# Mutating a nanobody against a Lactobacillus Nudix hydrolase

The target was a Nudix hydrolase family protein from Lactobacillus.

Target sequence: MRARVILYNNENKAVLLIHRLKNGRNYWVIPGGGAENNEAPVDTAIREINEELNIHLKLADLIHFFKCEGKEYEEFFYTEIPYITAPKISGEEKERSSSDNVYQPEWVAIKELPKINLMPPEIAAKIVTLI

Starting nanobody, numbered sequentially along its chain: EVQLLESGGGEVQPGGSLRLSCAASGFTISDYPMHWYRQAPGKQREWVSTIFKSGNTNYASSVKGRFTISRDNAKNTLYLQMSSLRAEDTAVYYCAKLPTSLTNPGNLYYWGQGTLVTVKP

Co-folded model of the target and the binder:
Amino acid sequence: MRARVILYNNENKAVLLIHRLKNGRNYWVIPGGGAENNEAPVDTAIREINEELNIHLKLADLIHFFKCEGKEYEEFFYTEIPYITAPKISGEEKERSSSDNVYQPEWVAIKELPKINLMPPEIAAKIVTLI
Amino acid sequence: EVQLLESGGGEVQPGGSLRLSCAASGFTISDYPMHWYRQAPGKQREWVSTIFKSGNTNYASSVKGRFTISRDNAKNTLYLQMSSLRAEDTAVYYCAKLPTSLTNPGNLYYWGQGTLVTVKP
Repeated sequence: MRARVILYNNENKAVLLIHRLKNGRNYWVIPGGGAENNEAPVDTAIREINEELNIHLKLADLIHFFKCEGKEYEEFFYTEIPYITAPKISGEEKERSSSDNVYQPEWVAIKELPKINLMPPEIAAKIVTLI
Repeated sequence: EVQLLESGGGEVQPGGSLRLSCAASGFTISDYPMHWYRQAPGKQREWVSTIFKSGNTNYASSVKGRFTISRDNAKNTLYLQMSSLRAEDTAVYYCAKLPTSLTNPGNLYYWGQGTLVTVKP
């Protein structure tokens, strides 16, 4: 089970994503990760966002948005955050980063989401349609 | 300045209905996602419902099918229509907006003062 958080900024109409370059392949993912120690999805979301981005969310900040049952069960939450200038990757992702395995936090305007390789593919339409 | 003023709470019997209102000033509610939260005595504040800028809505599973969030953009007012009320719905209800990041550091949401809903046994 994985949990991810759509980190939305309303002033800029943008979401904070992780831009990946892995073995020459460019794609974007919504920040988050796998559950540990039988965590509830909301606790996974809070922990992963803190570890990856040093953003401290509380339970009340998370709004259920979407569930995806593809290859691995994923739960998507939504929250609103202030704009973060020059966001930086932290934690394990920072330590894994190299010239051919990049983790770059990046603000992307919601209008631009259909134009990038955002994974999973259906989430771009969900964000554009619902927000 | 941003202000949110909840009203419409009161006492009601199980199965009853109430409509909560949240009068907003200092911003246009249709420009932002707007939320309802509640806090029962001795419990943490919990999310109830959201209306997104698009007009689309989402609900906590505990209230889905019983509560309806809406807004009147001309009155700059957010609503929560509650029906089939149960004892576990007893709480102070708050409307919420994401604070402007430049003027309210350390507080993710603006909250109103709340309105008490009591569902009597």

Every structure and binding outcome here was predicted, with no experimental measurement behind it.

## Round 1: T100N

T100, in the binder's CDR3, only grazed target E11. T100N was expected to lower affinity, so the starting design remained the baseline. The variant could not be placed reliably, and so faint an original contact did not explain the loss.

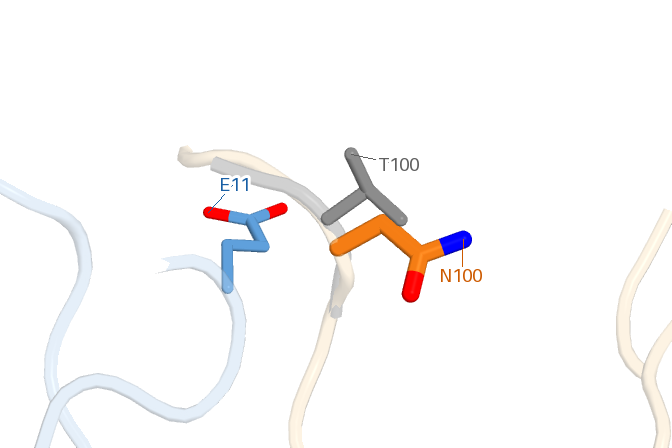
T100N near target E11, with the old side chain gray, the new one orange and target residues blue. Only one of the repeated predictions is pictured each time, with dashes for its possible hydrogen bonds; the description keeps to bonds found in a majority of the models.

## Round 2: S54K

S54, in CDR2, hydrogen-bonded to the backbone of target L130. I'd call S54K a predicted loser for binding, and it was dropped. No dependable pose emerged, but a long lysine probably could not reproduce serine's short-range bond.

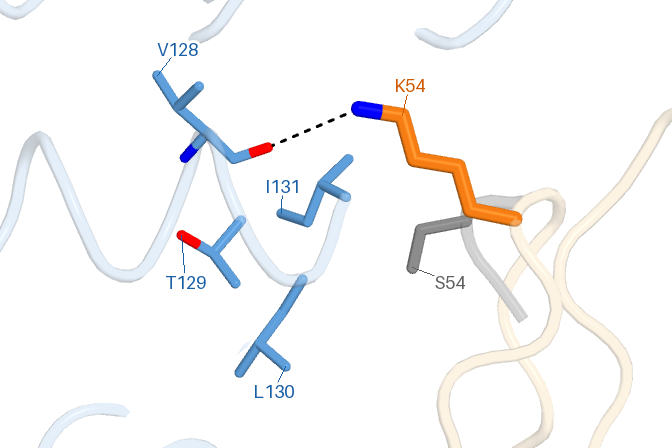
S54K beside target V128, T129, L130 and I131.

## Round 3: L108R and Y109F

In CDR3, L108 had no lasting target contact, while Y109 lay against target D61 and hydrogen-bonded to its backbone. The pair seemed to hurt predicted binding and was discarded. Its pose was uncertain. Losing the tyrosine hydroxyl may have mattered, but neither mutation was tested alone.

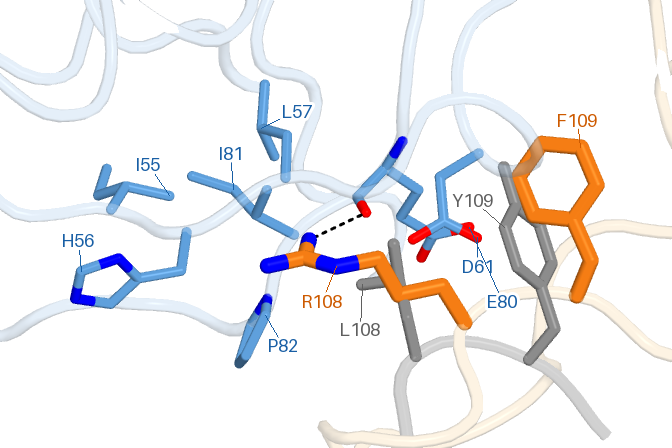
L108R and Y109F, with target residues including D61, E80 and P82.

## Round 4: S54Y and N56D

Binder S54 and N56 hydrogen-bonded to the backbone of target L130 and T129, respectively, and N56 also rested on L130. Together, the mutations were expected to lower affinity, and the baseline stood. The model settled on no clear pose; either change could have disturbed a backbone bond.

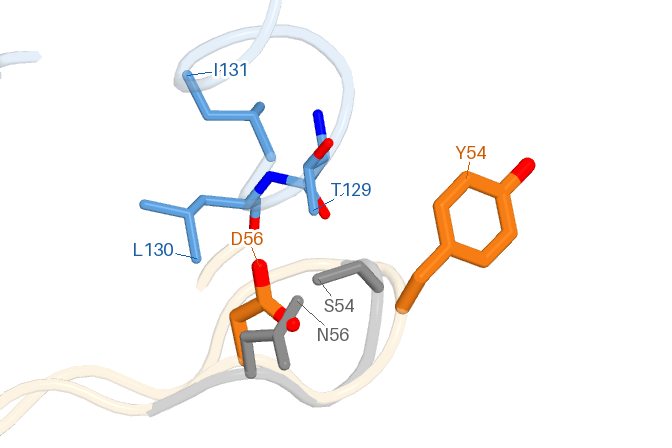
S54Y and N56D laid onto the earlier pose, near target T129, L130 and I131.

## Round 5: L98Y

L98, in CDR3, sat against target E80. I'd rate L98Y a loss for modelled binding, and leucine stayed. The new contacts could not be trusted, though a rigid aromatic ring may have been too bulky here.

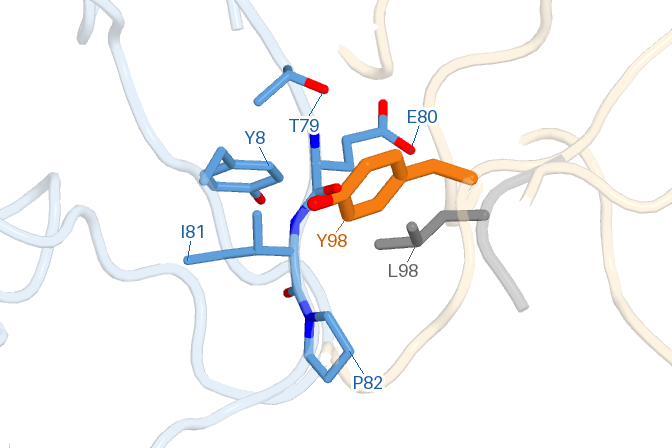
L98Y laid onto the earlier pose, near target Y8 and T79 to P82.

## Round 6: N58Y

N58, in CDR2, hydrogen-bonded to the backbone of target H64. N58Y appeared to weaken computed binding and was set aside. No convincing complex formed in the model. Tyrosine perhaps gave up the bond without fitting the nearby surface.

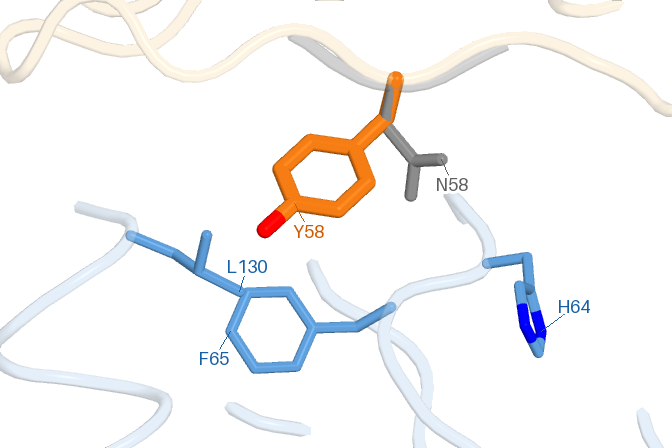
N58Y laid onto the earlier pose, near target H64, F65 and L130.

## Round 7: N58L

The same binder asparagine, bonded to target H64, next became leucine. N58L was expected to raise affinity and entered the baseline. L58 nestled against target F65 and L130, suggesting that a well-fitted hydrophobic contact was worth more here than the hydrogen bond.

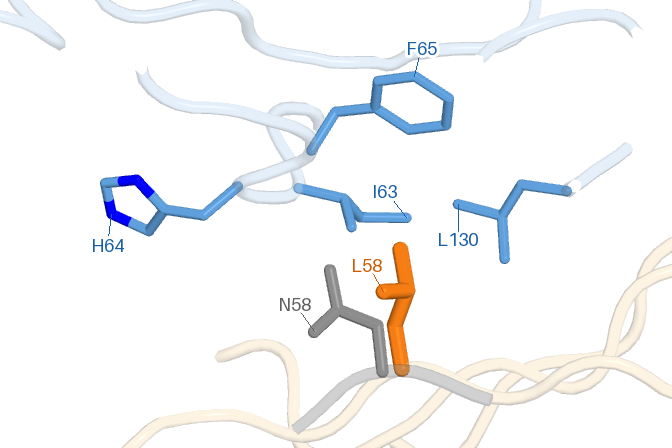
N58L beside target I63, H64, F65 and L130.

## Round 8: G106W

G106, in CDR3, just brushed target K58. I'd call G106W neutral for predicted binding, and it was not kept. Tryptophan found no steady partner. Elsewhere, binder L102 gained packing with target I81 while binder Y109 lost its packing with target D61, changes that may have cancelled.

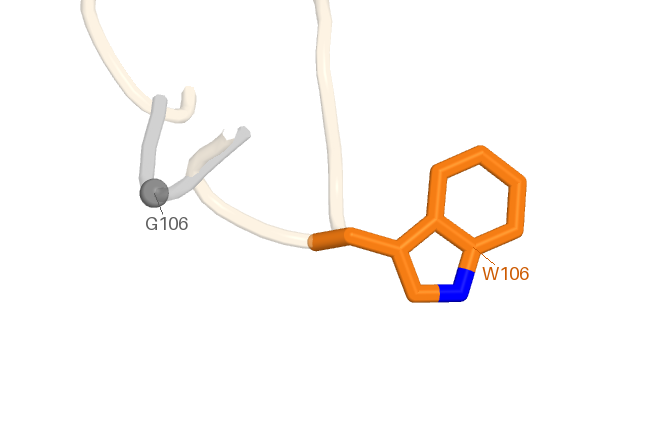
G106W with the old binder laid onto the new pose and no target residue near enough to draw.

## Round 9: L102I

L102, in CDR3, made glancing contact with target P82. L102I seemed binding-neutral in the prediction, and the baseline kept leucine. Isoleucine touched P82 just as lightly, as might suit a peripheral position. Binder Y109 lost its hydrogen bond to target D61 without evident cost.

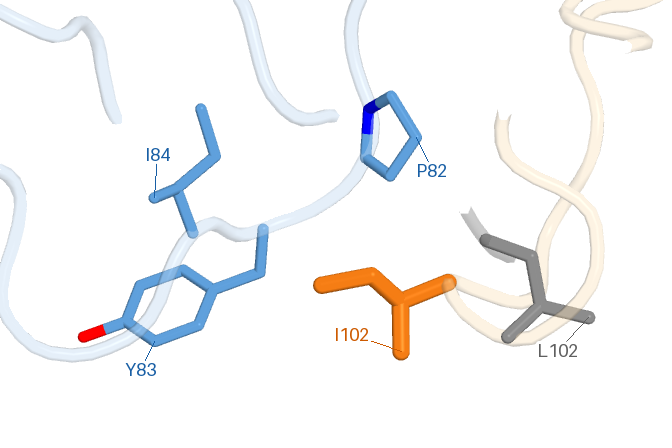
L102I near target P82, Y83 and I84.

## Round 10: L58Y and Y109R

Binder L58 lay against target F65 and L130, and binder Y109 touched and hydrogen-bonded to target D61. The two mutations were expected to lower affinity sharply and were rejected. No reliable pose was found. Tyrosine at 58 was a suspect after round 6, although this pair could not isolate it.

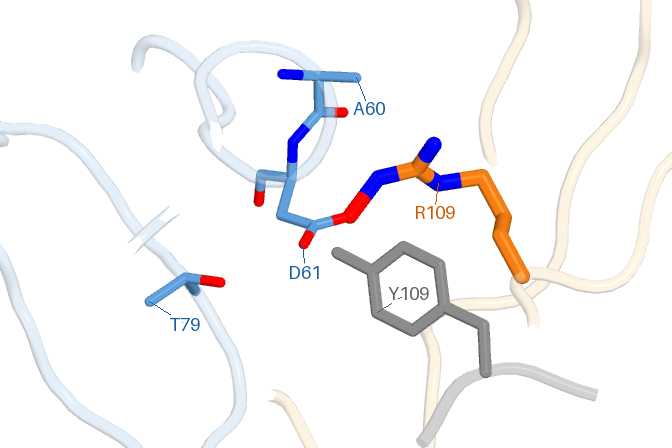
Y109R near target A60, D61 and T79.

## Round 11: F52P

F52, in CDR2, pressed against target Y78, L130 and I131. I'd call F52P a heavy loser for predicted binding, so phenylalanine remained. The variant's placement was unresolved. Proline probably left this hydrophobic patch uncovered and may also have distorted the loop.

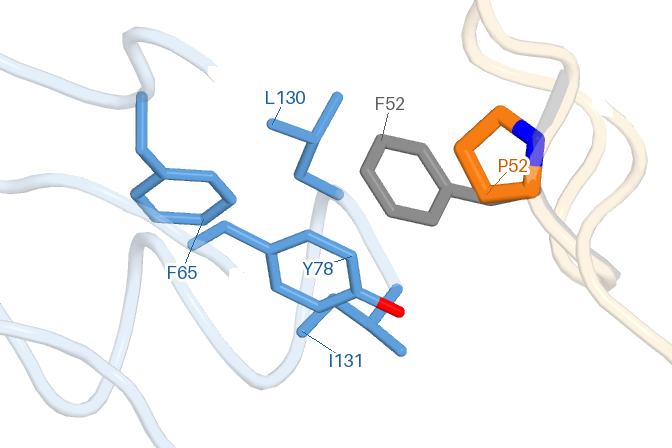
F52P laid onto the earlier pose, near target F65, Y78, L130 and I131.

## Round 12: P33F

P33, in CDR1, rested on target E80. P33F seemed to hurt modelled binding badly and was dropped. With no trustworthy pose, one plausible explanation was that phenylalanine crowded a space suited to compact proline.

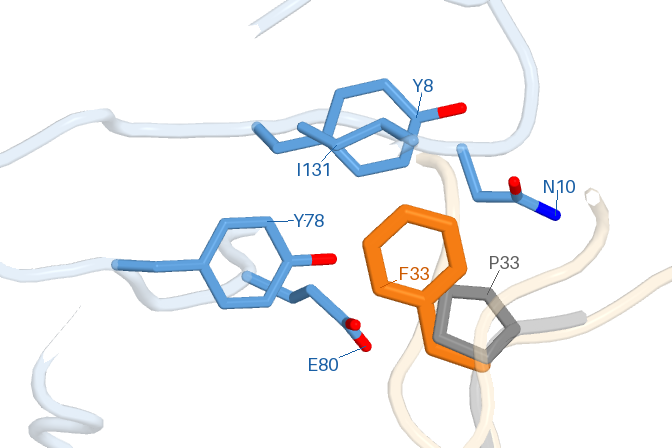
P33F laid onto the earlier pose, near target Y8, N10, Y78, E80 and I131.

## Round 13: K53Y and Y109R

K53, in CDR2, lay against target K13, bringing like charges together, while binder Y109 touched and hydrogen-bonded to target D61. The pair was expected to raise affinity greatly, and both mutations joined the baseline.

Y53 kept the contact with K13 without the positive charge, and R109 formed a salt bridge with D61. Relieved repulsion and added attraction were both plausible contributors, but their shares could not be separated. The result also strengthened the suspicion against L58Y in round 10.

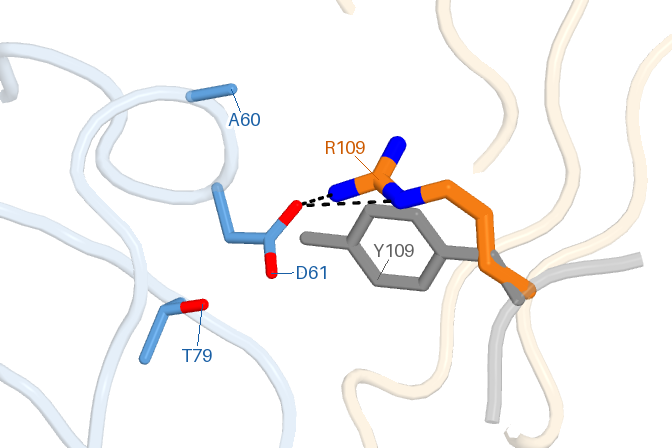
Y109R beside target A60, D61 and T79.

## Round 14: N56I

Binder N56 hydrogen-bonded to the backbone of target T129 and leaned on target L130. I'd rate N56I a large loss for predicted binding, and asparagine stayed. Isoleucine preserved the packing but lost the hydrogen bond, suggesting that the bond was this position's main contribution.

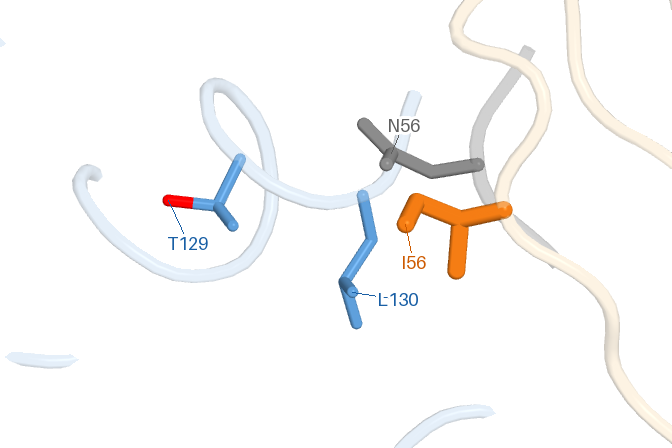
N56I beside target T129 and L130.

## Round 15: L58N

Binder L58, now resting on target F65, was returned to asparagine. The reversal seemed to hurt computed binding and was not kept. N58 only skimmed target H64 and F65, supporting the idea that hydrophobic packing served better here.

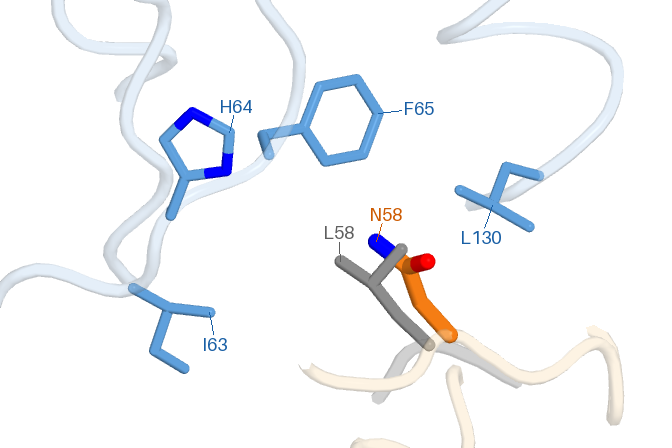
L58N near target I63, H64, F65 and L130.

## Round 16: F52R and L58T

Binder F52 contacted target F65, Y78, L130 and I131, and binder L58 shared F65. These mutations were expected to lower affinity steeply, leaving the baseline unchanged. The model gave no firm pose. Charged arginine and small, polar threonine probably suited the hydrophobic patch poorly, though their effects were not separated.

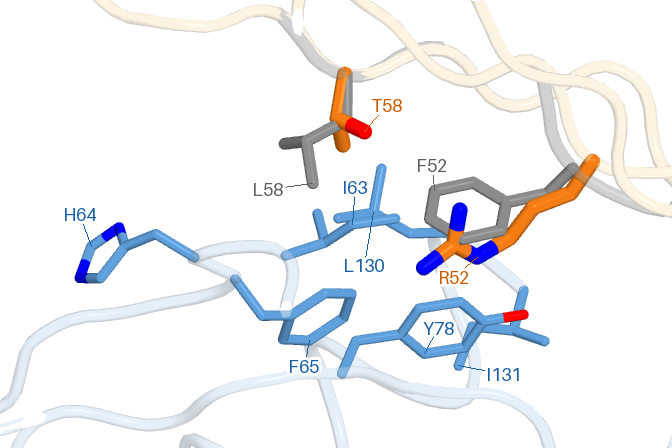
F52R and L58T laid onto the earlier pose, with target residues including F65, Y78, L130 and I131.

## Round 17: P105S

P105, in CDR3, had no persistent target contact. I'd call P105S a winner for predicted binding, and it joined the baseline. Serine made no steady contact either, but binder P33 gained packing with target Y8, and binder T100 gained hydrogen bonding to target D61, including through backbone. Removing proline may have let the loop settle differently.

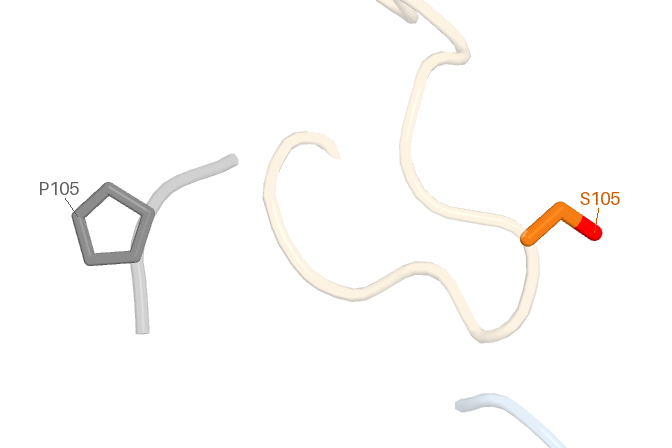
P105S with the old binder laid onto the new pose and no target residue near enough to draw.

## The resulting design: K53Y, N58L, P105S and Y109R

The best design carried these four mutations. It was predicted to bind far better than the start, with a confidently modelled interface.

Final sequence: EVQLLESGGGEVQPGGSLRLSCAASGFTISDYPMHWYRQAPGKQREWVSTIFYSGNTLYASSVKGRFTISRDNAKNTLYLQMSSLRAEDTAVYYCAKLPTSLTNSGNLRYWGQGTLVTVKP

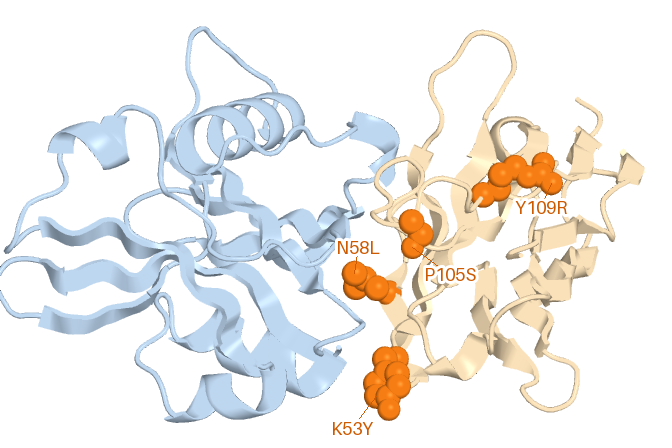
The final complex, with the target pale blue, the binder pale orange and side chains that differ from the start as orange spheres.

## What this target wanted from a binder

The predictions favored hydrophobic cover for target F65, Y78, L130 and I131, supplied by phenylalanine at binder position 52 and leucine at 58. Beside that patch, they favored short polar side chains, binder S54 and N56, that hydrogen-bonded to the target backbone.

They also favored the combination of uncharged binder Y53 against target K13 and positive binder R109 against target D61. Near target E80, binder P33 and L98 fared better than the aromatics tried. Serine was preferred to proline at binder position 105, apparently indirectly, and threonine to asparagine at 100. Binder H35, Y37 and W47 also lined the interface, but were never varied.

The changes to avoid, on these predictions, were aromatic bulk at binder positions 33, 58 and 98, removal of the F52 ring, and loss of the hydrogen bonds from 54 and 56.